The target is a YopX family protein from Muribaculaceae: MRKYKFRGKSADTKEWLVGALVPNGKRPCIAPFGELFHLEEVSHETVGQFVELTDRNKREVYEGDILKWKEYDFEKIGVVIWSPSGVFIGHPREHGIQCIGVASTIKETEIIGNIHDNLDLLKGASNG

The starting binder is a nanobody, numbered sequentially along its chain: EVQLVESGGGLVQAGGSLRLSCVASGITFGNYYMAWYRQPPGNERDWVATIILSAAFYADSVKGRFTVSRDNAKNTLYLQMNSLEPEDTATYYCWDWFGNIWGQGTLVTVSS

The predicted pose of the binder on its target:
């Protein structure tokens, strides 16, 4: 069940929904857990999978979340990328090893937004 | 195995436009994180643009002139380059996060 938990932005209200993903071609829906008969269409580009991990504040991490953490003296920032081979963290200006996702790394991070609501967090950020 | 093949480069006059393509072949898991880089003659490879999931990011030198986009049905990354300047002359490379792989590059020459 947790392996198949998703979020998406309501096509109507623009509020985030969390629940089971109900595929419907170009018009996916989310059925929130515990809400009988509540099925709501979401914008398909906002759909993100729960990665079965939480950040340092026990918040559930989803694909597309923007994480912040420290390495040595530097703050780092990146986007959660889900794949069949694992969970990774990517940055728009960096390639390579930054995308090696590990559960222990994510538990030491803080969710500061997501790419759908907070894209500007990445445009000025430096992983340096 | 994933392979990247760039195309669309060529000679163009300043002020002109080109559209570069990068076709990914083989089995890919997440064309969600791809980028364009360029290497001017005699210089280091510079970052141009990145696409992560649904979001695009650009180097300051190309903002407003270049647009990166992706066609998932064709496994193709595009770079639309408008208002080209001689300083845009470079070999342009496509990069994919999965496998950390690069294409062979496509040469763009902008003449004044």
């Amino acid at each position: 069940m947790r392996k198949y938990k998703f979020r998406g932005k309501s096509a109507d209200t623009k509020e985030w929904l969390v629940g089971a993903l109900v595929p419907n071609g170009k018009r996916p829906c989310i059925a929130p857990f515990g809400e009988l008969f509540h099925l709501e269409e979401v914008s398909h580009e906002t759909v993100g999978q729960f990665v079965e991990l939480t950040d340092r504040n026990k918040r559930e991490v989803y694909e597309g979340d923007i994480l912040k953490w420290k390495e040595y003296d530097f703050e780092k920032i990146g986007v959660v990328i889900w794949s069949p081979s694992g969970v990774f963290i990517g940055h728009p200006r960096e390639h390579g090893i930054q995308c090696i996702g590990v559960a222990s790394t994510i538990k030491e991070t803080e969710i500061i937004g997501n790419i759908h609501d907070n894209l500007d967090l990445l445009k000025g950020a430096s992983n340096g | 195995e994933v392979q990247l093949v760039e195309s669309g480069g060529g000679l163009v006059q300043a002020g002109g436009s080109l559209r570069l393509s990068c076709v990914a072949s083989g089995i890919t898991f997440g064309n969600y994180y791809m980028a364009w880089y360029r290497q001017p003659p005699g210089n280091e490879r510079d970052w141009v643009a990145t696409i992560i999931l649904s979001a695009a990011f650009y180097a300051d030198s190309v903002k407003g002139r270049f647009t990166v986009s992706r066609d998932n049905a064709k496994n193709t990354l595009y770079l639309q380059m408008n208002s080209l300047e001689p300083e845009d002359t470079a070999t342009y490379y496509c990069w994919d996060w999965f496998g950390n792989i690069w294409g062979q590059g496509t040469l763009v020459t902008v003449s004044s």

All structures and outcomes here are computational predictions, and none has been checked by experiment.

## Mutant 1: position 57

F57D gives a large predicted loss. In the starting nanobody, this CDR2 phenylalanine lies against the target's P92, L119, L122 and K123. With aspartate, the complex can no longer be modelled reliably. A short, charged side chain is probably a poor substitute for a ring on this mostly nonpolar patch, so the parent sequence stays.

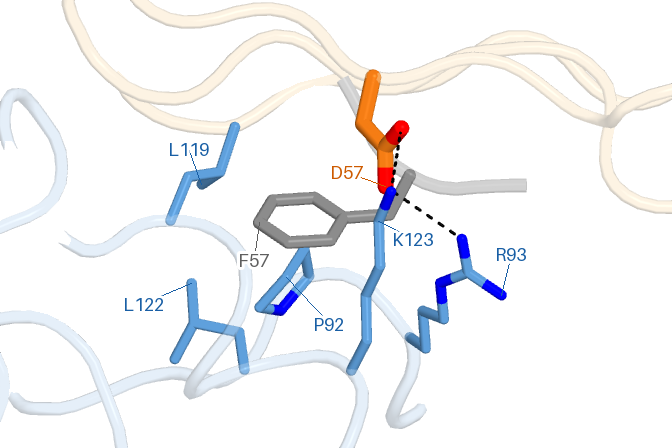
F57D near the target's P92, L119 and L122, with the old side chain in gray, the new one in orange and target residues in blue. Here and below, any dashes link polar atoms that lie close in one sampled model; some don't hold up in repeat predictions, and the text doesn't count them.

## Mutant 2: position 98

F98I leaves the predicted interface about as good as before. The CDR3 phenylalanine only grazes the target's S85, whereas isoleucine meets the target's F88. Elsewhere, the binder's Y37 gains a hydrogen bond, but its F29 and Y33 give up some packing. These effects may cancel, and the change is not kept.

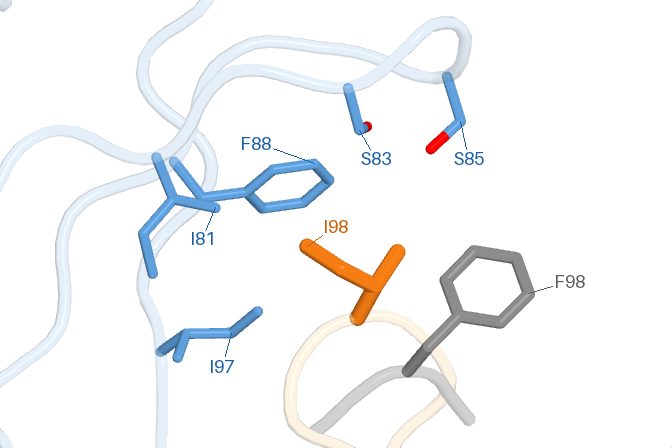
F98I beside the target's S85 and F88.

## Mutant 3: positions 29, 52, 53 and 95

Together, F29L, I52L, L53G and W95F cause a large predicted loss. The original side chains all touch the target: F29 at P84, I52 around V79 and P92, L53 at E63 and I115, and W95 at H95. Shrinking or reshaping them all may remove too much support, but no dependable binding arrangement emerges to show which change matters. The parent sequence stands.

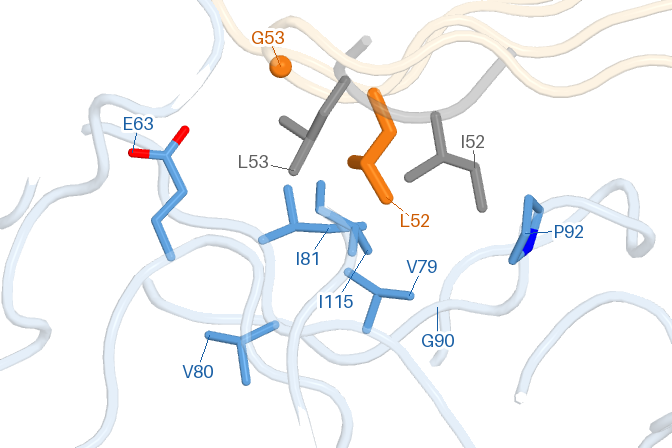
I52L and L53G, with the target's E63, V79, P92 and I115.

## Mutant 4: positions 29, 33, 52 and 54

The combination F29W, Y33E, I52Y and S54Y also brings a large predicted loss and is discarded. Y33E puts a charge where a ring rests on the target's I81 and G90, while the other changes add bulk near its surface. Either effect could be harmful, and the model is too uncertain to separate them.

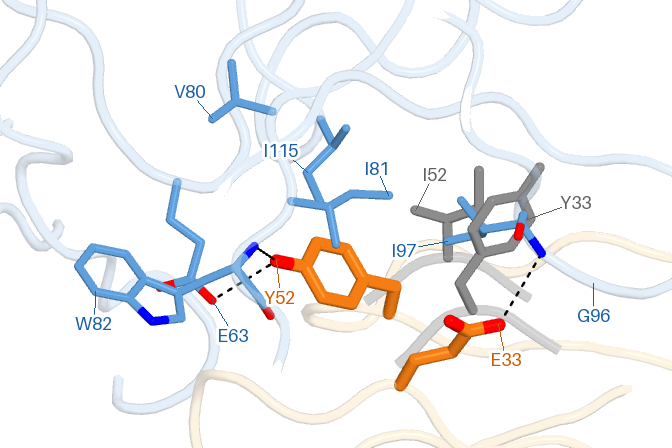
I52Y and Y33E, with the target's I81, I97 and I115.

## Mutant 5: positions 29, 33, 97 and 98

F29D, Y33F, W97Y and F98I produce a predicted gain. The binder's D29 still touches the target's P84. Lacking a hydroxyl, F33 gives up the tyrosine's hydrogen bonds, but stays on the target's I81 and G90 and reaches its I97.

In CDR3, W97 lies on the target's I81, S83, F88 and C99, whereas Y97 sits by its H95 and I97 and hydrogen-bonds to the backbone of its P92 and E94. The binder's I98 meets the target's F88 and I97. This redistribution may suit the surface better, although no single change can take the credit, and F98I alone is neutral. All four enter the parent sequence.

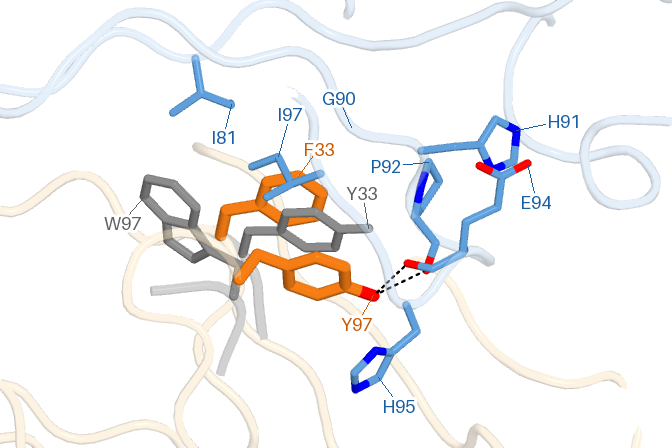
Y33F and W97Y around the target's I81, P92, E94 and I97.

## Mutant 6: position 31

N31G makes no appreciable difference to the prediction. Neither asparagine nor glycine at this CDR1 position stays in contact with the target, so there is little to lose or gain. The parent sequence keeps N31.

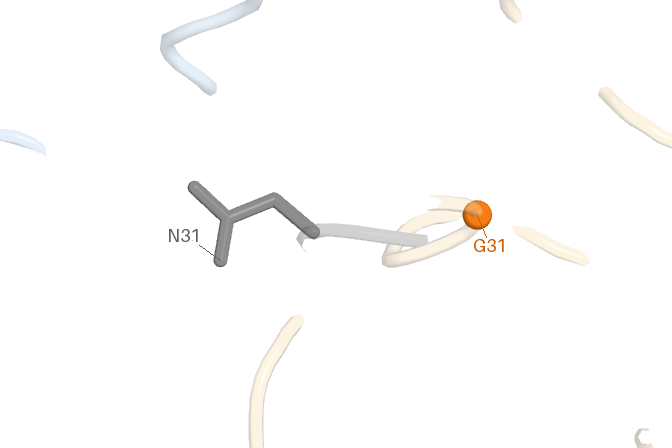
N31G, with the old binder overlaid on the new pose and no target residue near enough to draw.

## Mutant 7: positions 29, 31, 57 and 98

A large predicted loss follows from D29S, N31L, F57D and I98V. The binder's S29 lets go of the target's P84, L31 remains out of contact, and V98 keeps the target's F88 but loses its I97. The binder's Y97 also loses its hydrogen bond to the target's E94.

D57 forms a salt bridge with the target's R93, at the expense of the ring's nonpolar contacts. Given the first mutant, that exchange is a likely contributor. None of these changes is kept.

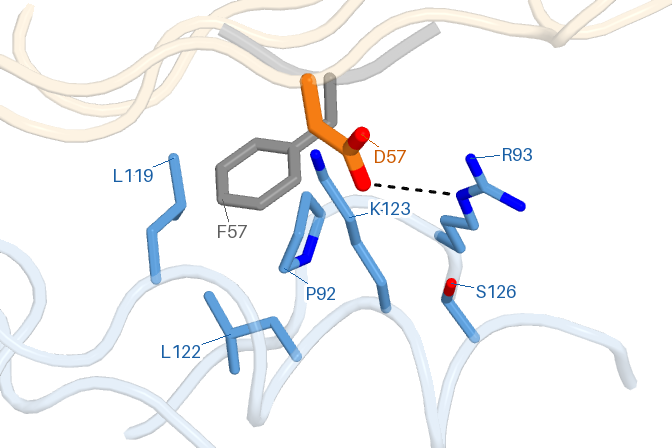
F57D among the target's P92, R93, L119 and L122.

## Mutant 8: position 50

With T50E, the predicted outcome is essentially unchanged. Threonine hydrogen-bonds to the backbone of the target's P92, while the longer glutamate still touches that proline but bonds to the target's H95. The nanobody shifts, making some contacts and breaking others, including that of its F57 with the target's L119. This looks like an even exchange, and T50 stays.

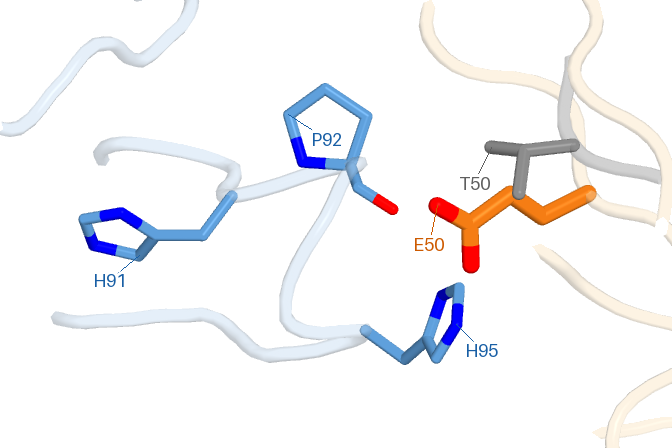
T50E next to the target's P92 and H95.

## Mutant 9: positions 29, 57, 97 and 100

D29F, F57D, Y97W and N100K add up to a predicted loss. The binder's F29 does not hold the target's P84, and K100, like the asparagine it replaces, makes no lasting contact. D57 again pairs with the target's R93 while leaving L119 and L122.

The binder's W97 touches the target's H95 and G96 but lacks the tyrosine's bonds to the backbone, and the binder's T50 loses its own bond. Both nonpolar and polar losses may contribute, and the parent sequence is retained.

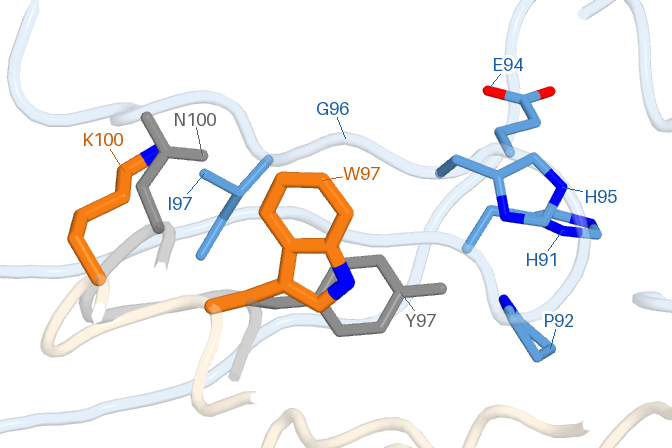
Y97W and N100K, with the target's P92, E94, H95 and G96.

## Mutant 10: position 53

L53I is neutral in the prediction. Leucine rests against the target's E63 and I81, whereas isoleucine only brushes E63, G64, V80 and I115. The looser contact has no evident cost, suggesting that the exact fit here matters little. The parent sequence keeps leucine.

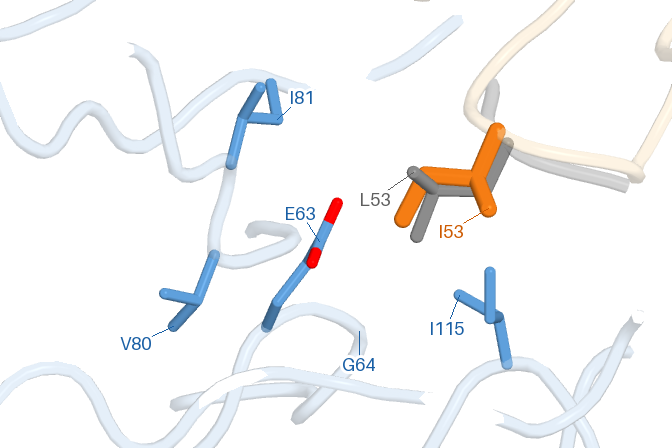
L53I near the target's E63, G64, V80, I81 and I115.

## Mutant 11: position 31

Neither a gain nor a loss is predicted for N31Y. Even a large aromatic side chain finds no persistent partner on the target. As with glycine, the position appears to lie outside the working interface, and the change is dropped.

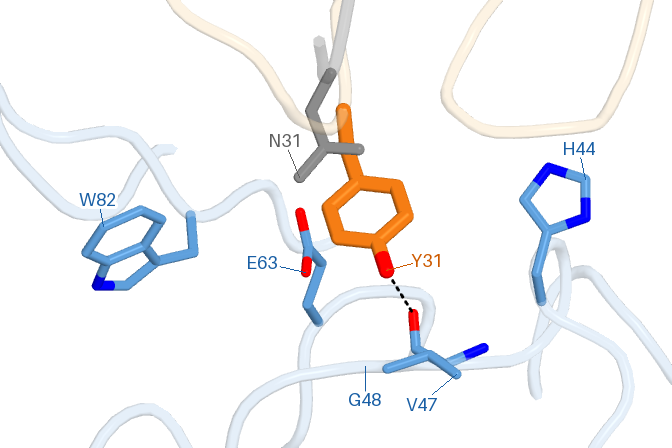
N31Y, with the target's H44, V47, E63 and W82.

## Mutant 12: position 57

F57T results in a predicted loss. Threonine still touches the target's P92 but falls short of L119 and L122, both in a helix. Since threonine is uncharged, the trouble with aspartate probably goes beyond charge: this site seems to need a large nonpolar surface. F57 remains.

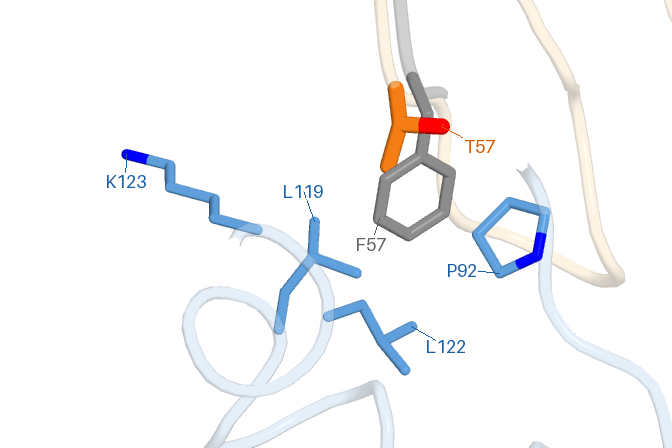
F57T facing the target's P92, L119 and L122.

## Mutant 13: positions 33, 50, 57 and 95

Combining F33S, T50M, F57L and W95S leads to a large predicted loss. The changes remove the rings that meet the target's I81, its L119 and L122, and its H95, along with the hydroxyl of the binder's T50. No reliable complex is obtained, so their separate costs are unknown. The parent sequence is unchanged.

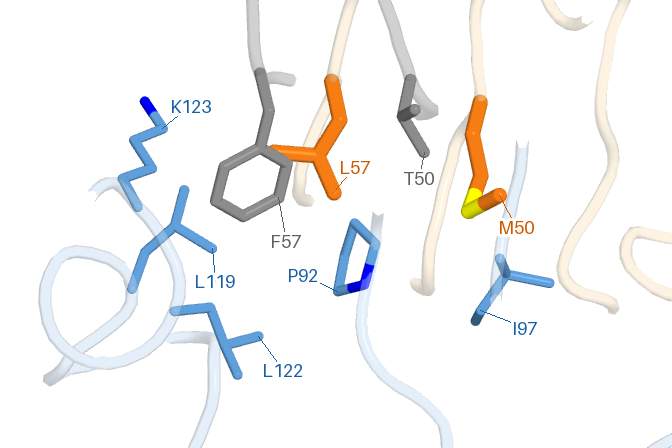
F57L and T50M, with the target's P92, I97, L119 and L122.

## Mutant 14: position 32

Y32K yields a predicted gain. The CDR1 tyrosine has no stable contact, but lysine lies along the target's I81, forms a salt bridge with its E63 and hydrogen-bonds to the backbone of its W82. A flexible hydrocarbon stem with a positive tip seems well matched to this mix of nonpolar and acidic surface. Nearby, the binder's D29 gains contacts with the target's S83 and S85. K32 joins the parent sequence.

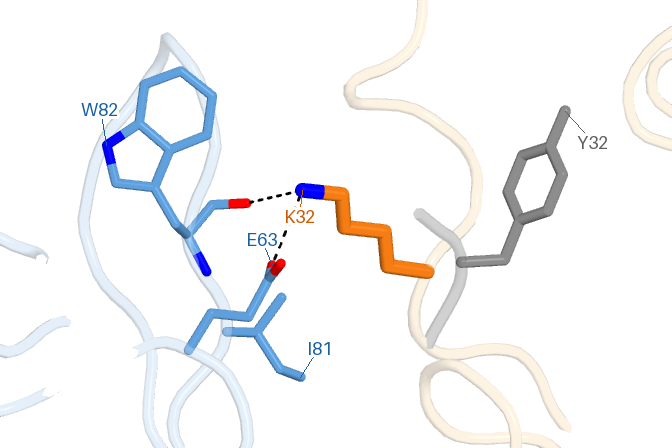
Y32K with the target's E63, I81 and W82.

## Mutant 15: position 52

For I52V, the prediction is a gain. Isoleucine touches the target's V79, I81, P92 and I115, and the smaller valine retains only I81. Its neighbours make new contacts, however: the binder's F33 with the target's P92, L53 with I81, and the backbone of Y58 with R93 through a hydrogen bond. Trimming the side chain may let the surrounding loops settle more closely. V52 is carried forward.

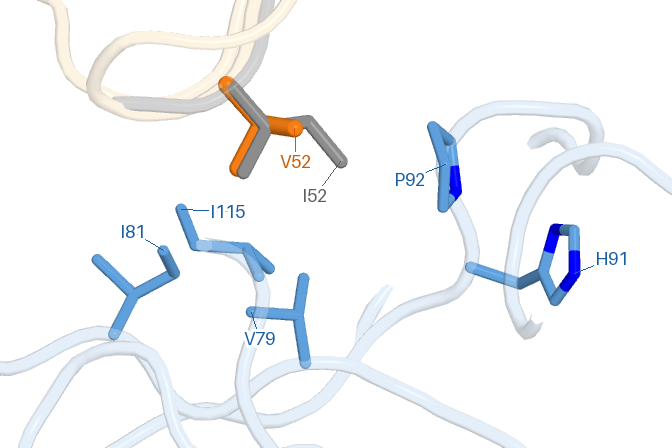
I52V among the target's V79, I81, P92 and I115.

## Mutant 16: position 57

In this parent sequence, F57D gives a predicted loss. Aspartate touches the target's P92 and forms a salt bridge with R93, but abandons L119 and L122. Contacts also shift elsewhere, with the binder's F33 leaving the target's P92. An exposed ion pair apparently cannot replace the nonpolar packing, and F57 stays.

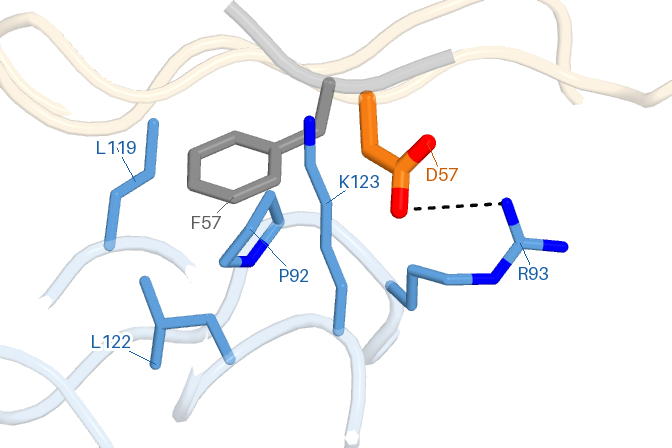
F57D beside the target's P92, R93, L119 and L122.

## What this target wants from a binder

The best design is mutant 15, which carries F29D, Y32K, Y33F, I52V, W97Y and F98I and shows a large predicted gain over the start, with a confidently modelled interface.

Its sequence is: EVQLVESGGGLVQAGGSLRLSCVASGITDGNKFMAWYRQPPGNERDWVATIVLSAAFYADSVKGRFTVSRDNAKNTLYLQMNSLEPEDTATYYCWDYIGNIWGQGTLVTVSS

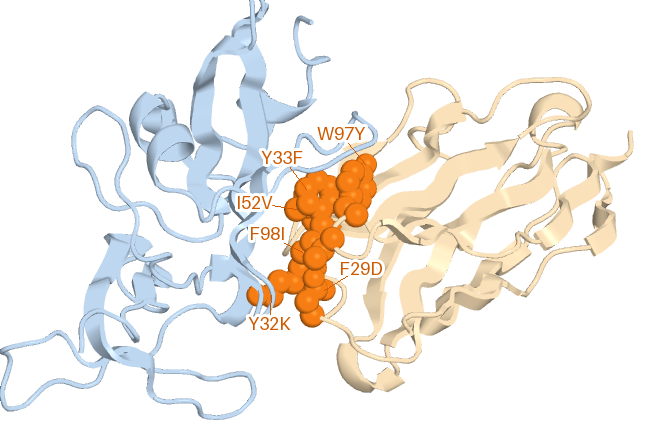
The final complex, with the target in pale blue, the binder in pale orange and side chains that differ from the start as orange spheres.

The predictions favor a large nonpolar side chain at binder position 57, where phenylalanine spans the target's P92, L119 and L122. They also favor lysine at 32, within reach of the target's E63, and a compact valine at 52 against its I81. Single changes support each of these choices.

The binder's F33 and I98 cover the nonpolar surface around the target's I81, while its D29 meets the target's S83. Their support comes from a joint change, as does that for Y97, which joins the binder's T50 in hydrogen-bonding to the backbone of the target's P92–E94 loop. The binder's Y37, W95 and W102 surround the target's H95, though none is tested alone. Position 31 appears permissive, and positions 50 and 53 tolerate glutamate and isoleucine, respectively.

The predictions argue against small polar or acidic residues at 57, even when a salt bridge forms, and against stripping several aromatic contacts at once. Extra contacts are no goal in themselves: at position 52, the side chain that touches less of the target gives the better predicted interface.